A nanobody against an IS200/IS605 family transposase

The binder covers a mostly helical patch on a bacterial transposase of the IS200/IS605 family. One helix offers a proline and small alanines, with glutamates and a lysine alongside them, and the end of another adds more polar side chains.

Target sequence: MIQGTVPDAATRWARYRIGYHFVWIPKYRRRILTPEVEATVKAAIASACETADMALLALETDMDHVHAFVSAKPSVSPADAVRVLKGASSRAVRKQHPDIASTCGERALWAQSYYVGTTGDMSAQTVRHYIEHCQGL

Starting nanobody sequence: EVQLVESGGGLVQAGESLRLSCAASGSSGKIIYQGWYRQPPGKQREGVAAITIFGRLWYAESVKGRFAISKANAKNTVYLQMNSLRPEDTAVYYCKVLDLIDSYWGQGTQVTVSS

Co-folded model of the target and the binder:
């Protein structure tokens, strides 16, 4: 269902092949991603990508990590993209699984930090290094 | 509103098989999760098996290799094939479905496995 490769795409002014790997965790690294919560998170992220005209290429979770691979237009920054994904999934989980969501605190479901990497000519190691040493938030 | 009807429960001897069905009607949204739960006598309800909209399968450790979850999208039905049944599998089995709005439970079907 989810694509594994970055497609060629175009706007009026650009042809591009842009893919982002995002990794983030629940606040306090709570192990909240049970099968039910996982389903809610994945469905919310898929819906958010559709609404924001981003292609969801891959989406993996375990008990305490989310890995999202998306393609977005050149005008969409990685920070904006991840904010959309985190926001939509956080709202959905708090609505549908309030008892579990409360273990991450009153407001935020996810930790503020995230990893982002690209799939172009840059390796995931290079992008991870940048995120860990030079990233703001 | 979604309504769920479980069927296929009953009394069987250890080692035998049963197939549970859960038919959904009145769907109002995209189903994102379908799962089976059970409540053994005197115990809390526990998860057994699940399938999501992306096709990911999950099984409790106690049933891996013996139980198989599957679905028929055209019939809005989820199945639980239960092989090599044991007395400890005795429980009321419940179907649960999630969409993005709400969750829905079936009424439950009794499975009793005698030795």
């Amino acid at each position: 269902m989810i694509q594994g490769t970055v497609p060629d795409a175009a706007t009026r002014w650009a042809r591009y092949r842009i893919g982002y790997h995002f990794v983030w965790i629940p606040k306090y690294r709570r192990r909240i991603l049970t099968p039910e919560v996982e389903a809610t998170v994945k469905a919310a992220i898929a819906s958010a990508c559709e609404t924001a005209d981003m292609a969801l290429l891959a989406l993996e979770t375990d008990m305490d990590h989310v890995h999202a691979f998306v393609s977005a237009k050149p005008s969409v920054s990685p920070a904006d993209a991840v904010r959309v994904l985190k926001g939509a999934s956080s709202r959905a989980v708090r609505k549908q699984h309030p008892d579990i969501a409360s273990t991450c605190g009153e407001r935020a479901l996810w930790a503020q930090s995230y990893y982002v990497g690209t799939t172009g000519d840059m390796s995931a190691q290079t992008v991870r290094h940048y995120i860990e040493h030079c990233q703001g938030l | 509103e979604v309504q769920l009807v479980e069927s296929g429960g009953g009394l069987v001897q250890a080692g035998e098989s049963l197939r549970l069905s859960c038919a959904a009607s009145g769907s109002s949204g995209k189903i994102i999760y379908q799962g089976w739960y059970r409540q053994p006598p005197g115990k809390q309800r526990e998860g057994v098996a699940a399938i999501t909209i992306f096709g990911r399968l999950w099984y409790a450790e106690s049933v891996k290799g013996r139980f198989a979850i599957s679905k028929a999208n055209a019939k809005n039905t989820v199945y639980l094939q239960m092989n090599s049944l044991r007395p400890e599998d005795t429980a009321v089995y419940y179907c649960k479905v999630l969409d993005l709005i709400d969750s829905y439970w079936g009424q439950g079907t009794q499975v009793t496995v005698s030795s």

All structures and binding outcomes here come from computation, and none has been measured. Residues are numbered sequentially along each chain, without an antibody numbering scheme.

At the start, the binder's CDR1 lays I32 and Y33 over the target's P35, E36, A39 and A43. In CDR2, I53, F54, R56 and W58 meet the target's A43, K42, E38 and P35, respectively. Framework Y37 and CDR3 K96 make polar contacts with the target's E36, and CDR3 also reaches the target's Q96. Each design makes a single swap in the reference, meaning the best design so far.

The first design changes I to D at position 101, in CDR3, and is predicted to strengthen binding. The isoleucine only brushes the target's K95 and Q96, whereas the aspartate forms a salt bridge with K95. Turning a glancing contact with that lysine into a definite one probably accounts for the gain. This design becomes the reference.

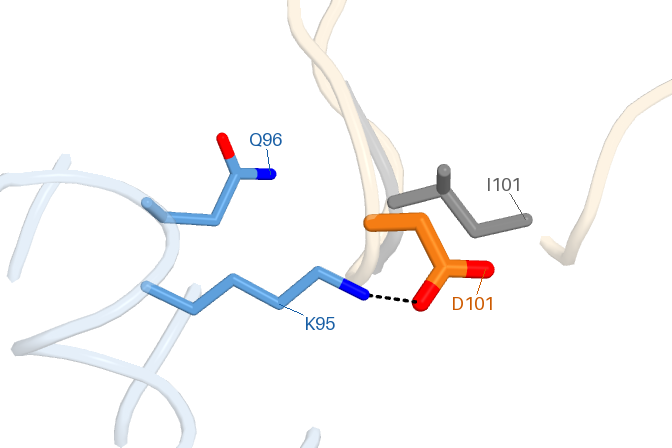
I to D at position 101 near the target's K95 and Q96, with the old side chain in gray, the new one in orange and target residues in blue. Each close-up shows one of several predicted models, with close polar atoms joined by dashes; the discussion ignores those that don't recur across predictions.

Swapping L to M at position 98, also in CDR3, is computed to be favorable. The leucine rests against the target's E36, and the longer, more flexible methionine keeps that contact while reaching H97. Elsewhere, the binder's I32 loses touch with the target's T40. The added reach may help in this setting, though the contacts alone do not settle the cause. M98 is carried forward.

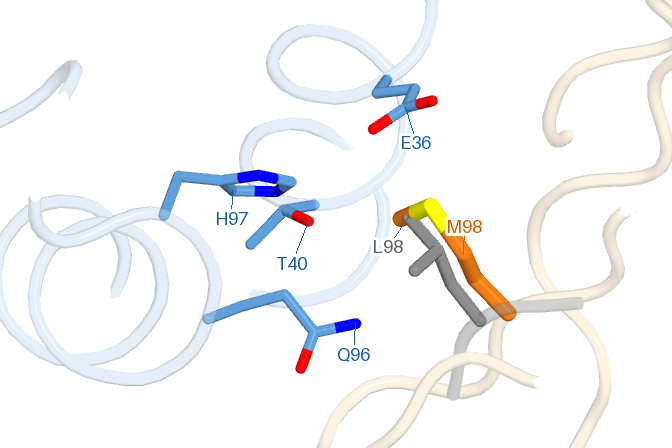
L to M at position 98, with the target's E36, T40, Q96 and H97.

With L to Q at position 100, predicted binding stays about the same. This CDR3 leucine sits loosely near the target's T40, A43, A44, A92 and Q96. Glutamine settles against A43, but that contact brings no evident benefit, and the reference keeps its leucine.

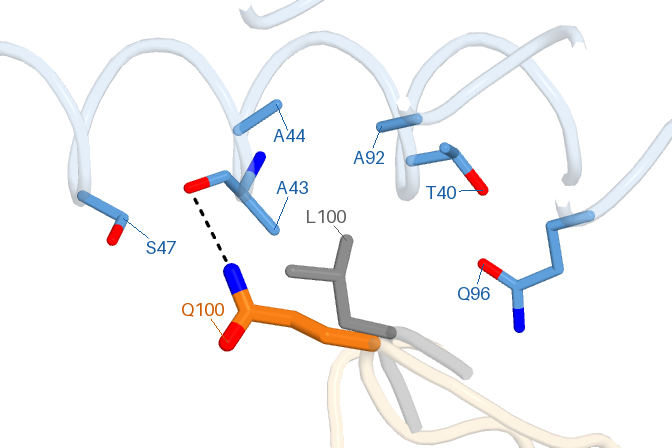
L to Q at position 100, with the target's T40, A43, A44, S47, A92 and Q96.

In CDR1, Q to M at position 34 is computed to be neutral. Neither side chain makes a lasting contact with the target. There are shifts in CDR2, where F54 gains the target's A43, T52 loses P35, and I53 loses A39 and K42, but they leave the overall prediction much as it was. The swap is dropped.

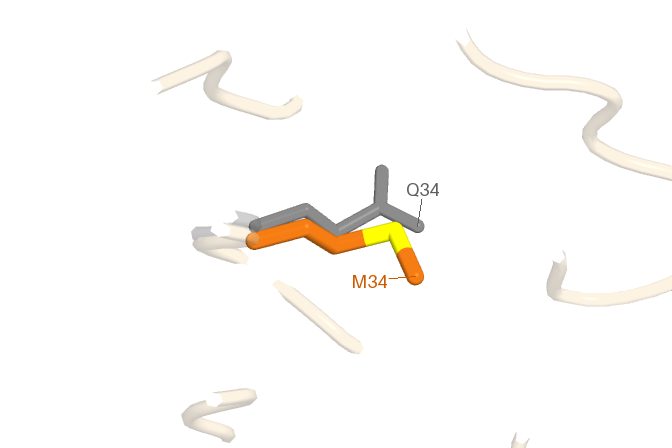
Q to M at position 34, with no target residue close enough to be drawn.

A design with L to V at position 100 is predicted to bind about as well as the reference. The shorter valine only grazes the target's A43 and Q96. Since the leucine is itself loosely placed, there is probably little to lose by trimming it. The reference is unchanged.

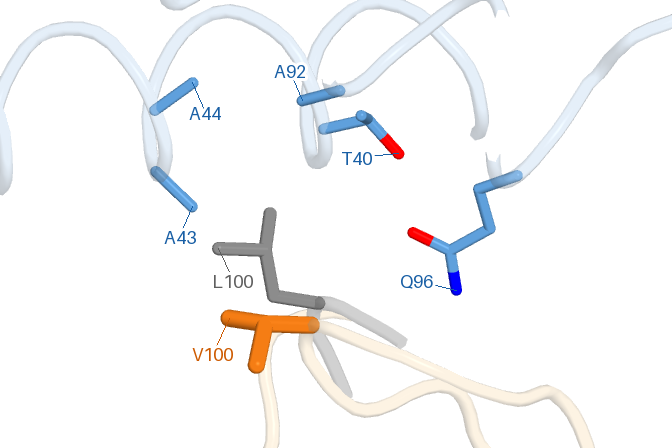
L to V at position 100, with the target's T40, A43, A44, A92 and Q96.

Changing Y to Q at position 33, in CDR1, is predicted to weaken binding sharply. The tyrosine lies across the target's P35, E36 and A39, and with glutamine the binder can no longer be placed reliably on the target. A broad aromatic ring suits a surface of proline and alanine, which a narrow polar side chain likely cannot cover. Y33 stays.

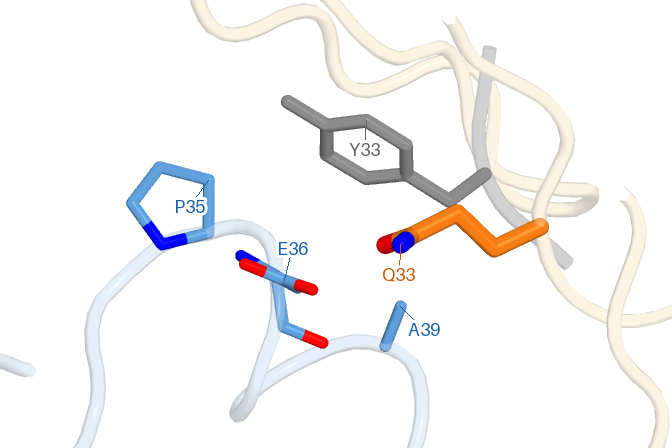
Y to Q at position 33, with the target's P35, E36 and A39.

Next, D to Y at position 99 leaves predicted binding essentially unchanged. This CDR3 residue hydrogen bonds to the target's Q96 through its backbone, which tyrosine does too, so the side chain seems to matter little. The binder's L100 gains a backbone hydrogen bond to Q96, while T52 and I53 lose contacts along the other helix. The reference keeps D99.

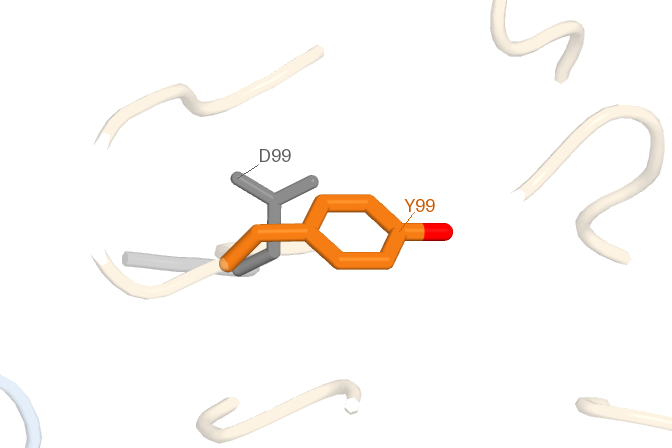
D to Y at position 99, with no target residue close enough to be drawn.

The swap of W to R at position 58, in CDR2, is computed to be strongly unfavorable. Tryptophan sits against the target's P35. Arginine still touches the proline and adds a salt bridge to E38, but the binder's R56 stops resting against that glutamate. The new charge pair apparently cannot replace a large ring on the proline, and it may crowd the arginine already there. W58 is retained.

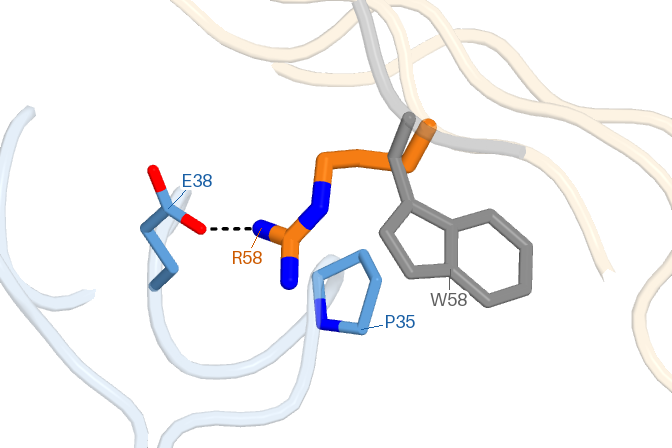
W to R at position 58, with the target's P35 and E38.

With F to L at position 54, the design is predicted to bind worse. The CDR2 phenylalanine leans on the target's K42, whose long carbon stem is a good partner for a ring. Leucine finds no stable contact, and the binder's neighboring I53 loses the target's A39. Leucine is hydrophobic too, so the loss probably comes down to reach and shape. F54 stays.

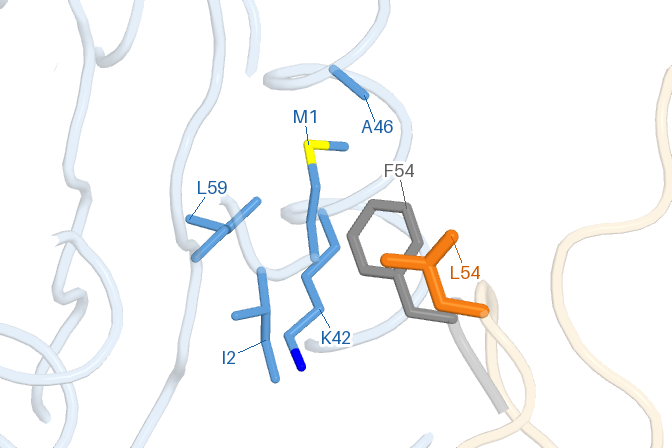
F to L at position 54, with the target's M1, I2, K42, A46 and L59.

Going from T to F at position 52, also in CDR2, is predicted to weaken binding greatly. The threonine touches the target's P35, while the phenylalanine design has no dependable modelled position on the target. A plausible reading is that the rigid ring is too bulky for the space beside the helix. The swap is discarded.

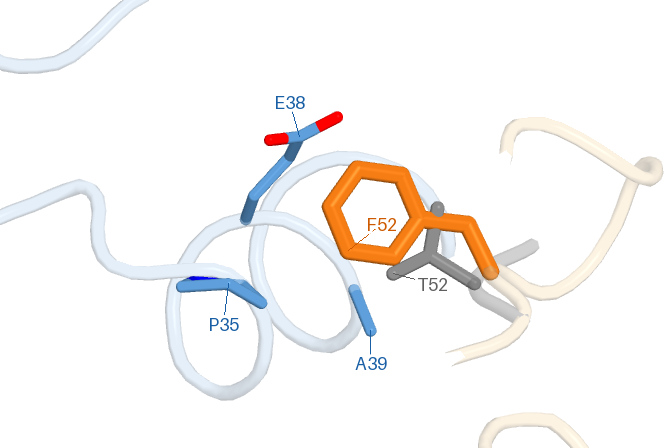
T to F at position 52, with the variant laid onto the earlier design's pose beside the target's P35, E38 and A39.

The design with T to I at position 52 is predicted to bind better. Isoleucine keeps threonine's contact with the target's P35 and extends it to E38 and A39, while the binder's F54 picks up the target's A46. Branched like threonine but a little larger and wholly nonpolar, it seems to fill a space that phenylalanine overfills. This design is the new reference.

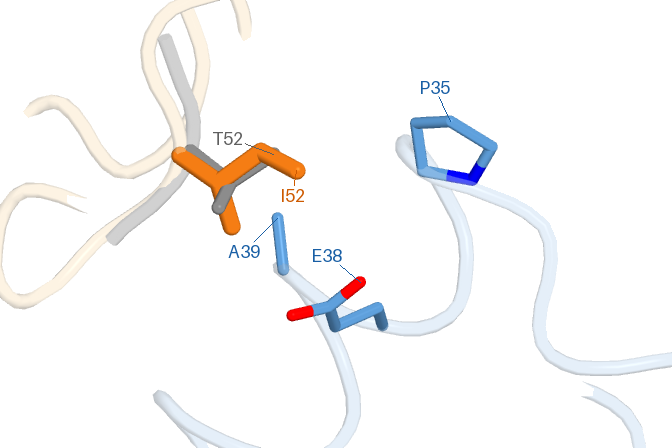
T to I at position 52, with the target's P35, E38 and A39.

Back in CDR3, D to F at position 101 makes no clear difference to predicted binding. The salt bridge to the target's K95 gives way to a ring resting against the same lysine, and the binder's F54 loses the target's A46. K95 appears to accept either a charged partner or an aromatic one, so contact may matter more than charge. D101 remains.

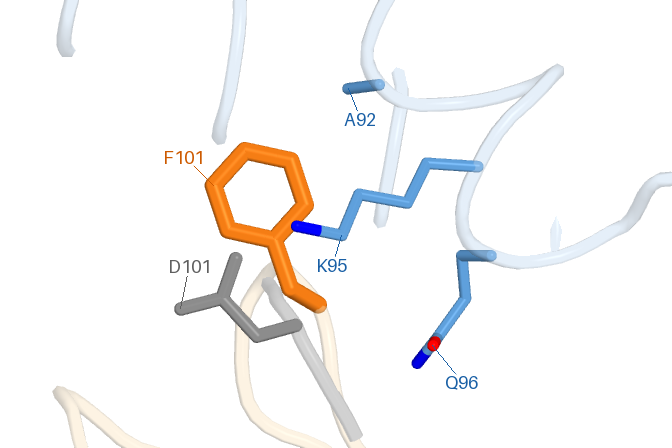
D to F at position 101, with the target's A92, K95 and Q96.

Reverting M to L at position 98 is computed to be roughly neutral. Leucine keeps the target's E36 and gives up H97. The contacts do not explain why methionine's earlier advantage fails to show here, though the reference has since gained I52. The H97 contact therefore looks optional. The reference keeps M98.

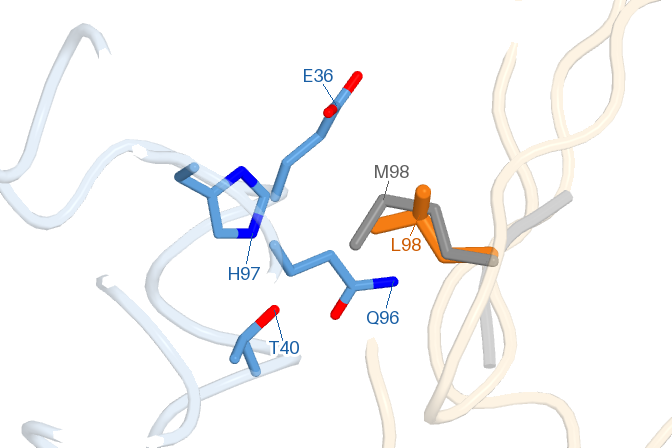
M to L at position 98, with the target's E36, T40, Q96 and H97.

In CDR2, R to W at position 56 is predicted to bind far worse. The arginine lies along the target's E38 and forms a salt bridge with it, despite the like charge of K42 nearby. Tryptophan contacts the target's E60 instead, and the binder's Y37 gains a close fit against E36. Neither appears to make up for the lost pairing with E38, so R56 stays.

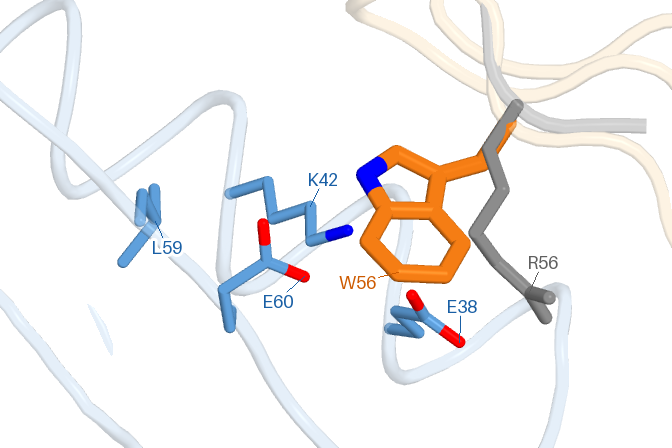
R to W at position 56, with the target's E38, K42, L59 and E60.

Swapping L to G at position 100 has little effect on predicted binding. In the current reference the leucine touches the target's A43, while glycine only skims Q96, and the binder's D102 loses its backbone hydrogen bond to Q96. As with glutamine and valine, the result suggests this side chain contributes little. The swap is not kept.

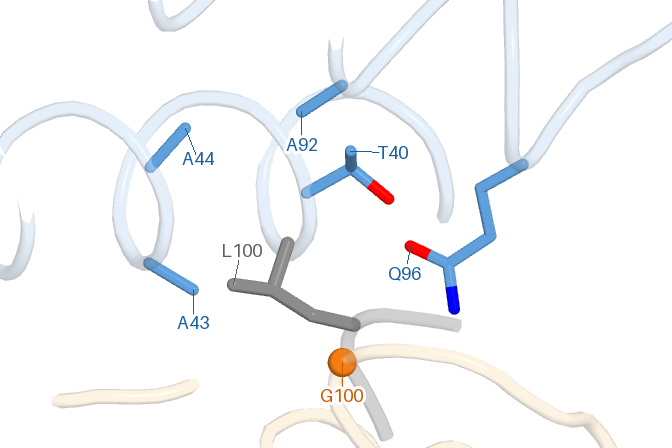
L to G at position 100, with the target's T40, A43, A44, A92 and Q96.

The best design carries I to D at position 101, L to M at position 98 and T to I at position 52. It is predicted to bind far better than the start, and its interface is modelled with confidence.

Final nanobody sequence: EVQLVESGGGLVQAGESLRLSCAASGSSGKIIYQGWYRQPPGKQREGVAAIIIFGRLWYAESVKGRFAISKANAKNTVYLQMNSLRPEDTAVYYCKVMDLDDSYWGQGTQVTVSS

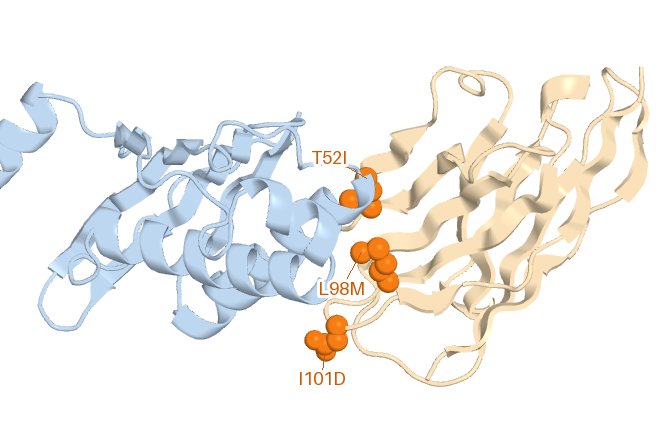
The whole final complex, with the target in pale blue, the binder in pale orange and the side chains that differ from the start as orange spheres.

The predictions favor a binder that closely covers the target's helix from P35 to A46. That means aromatic side chains at binder positions 33 and 58 over P35, a compact hydrophobic one at 52, phenylalanine at 54 against K42, and arginine at 56 paired with E38. The binder's I32 and I53 cover the alanines and its Y37 and K96 hold E36, although no swap tests them.

CDR3 looks more forgiving. Position 101 does best when it engages the target's K95, with aspartate or phenylalanine, and methionine at 98 helps in only one of its comparisons. Positions 99 and 100, like 34 in CDR1, tolerate the swaps tried. The predictions argue against giving up the rings at 33, 54 or 58, putting a bulky ring at 52, or trading away the arginine at 56, even when the replacement offers a new contact.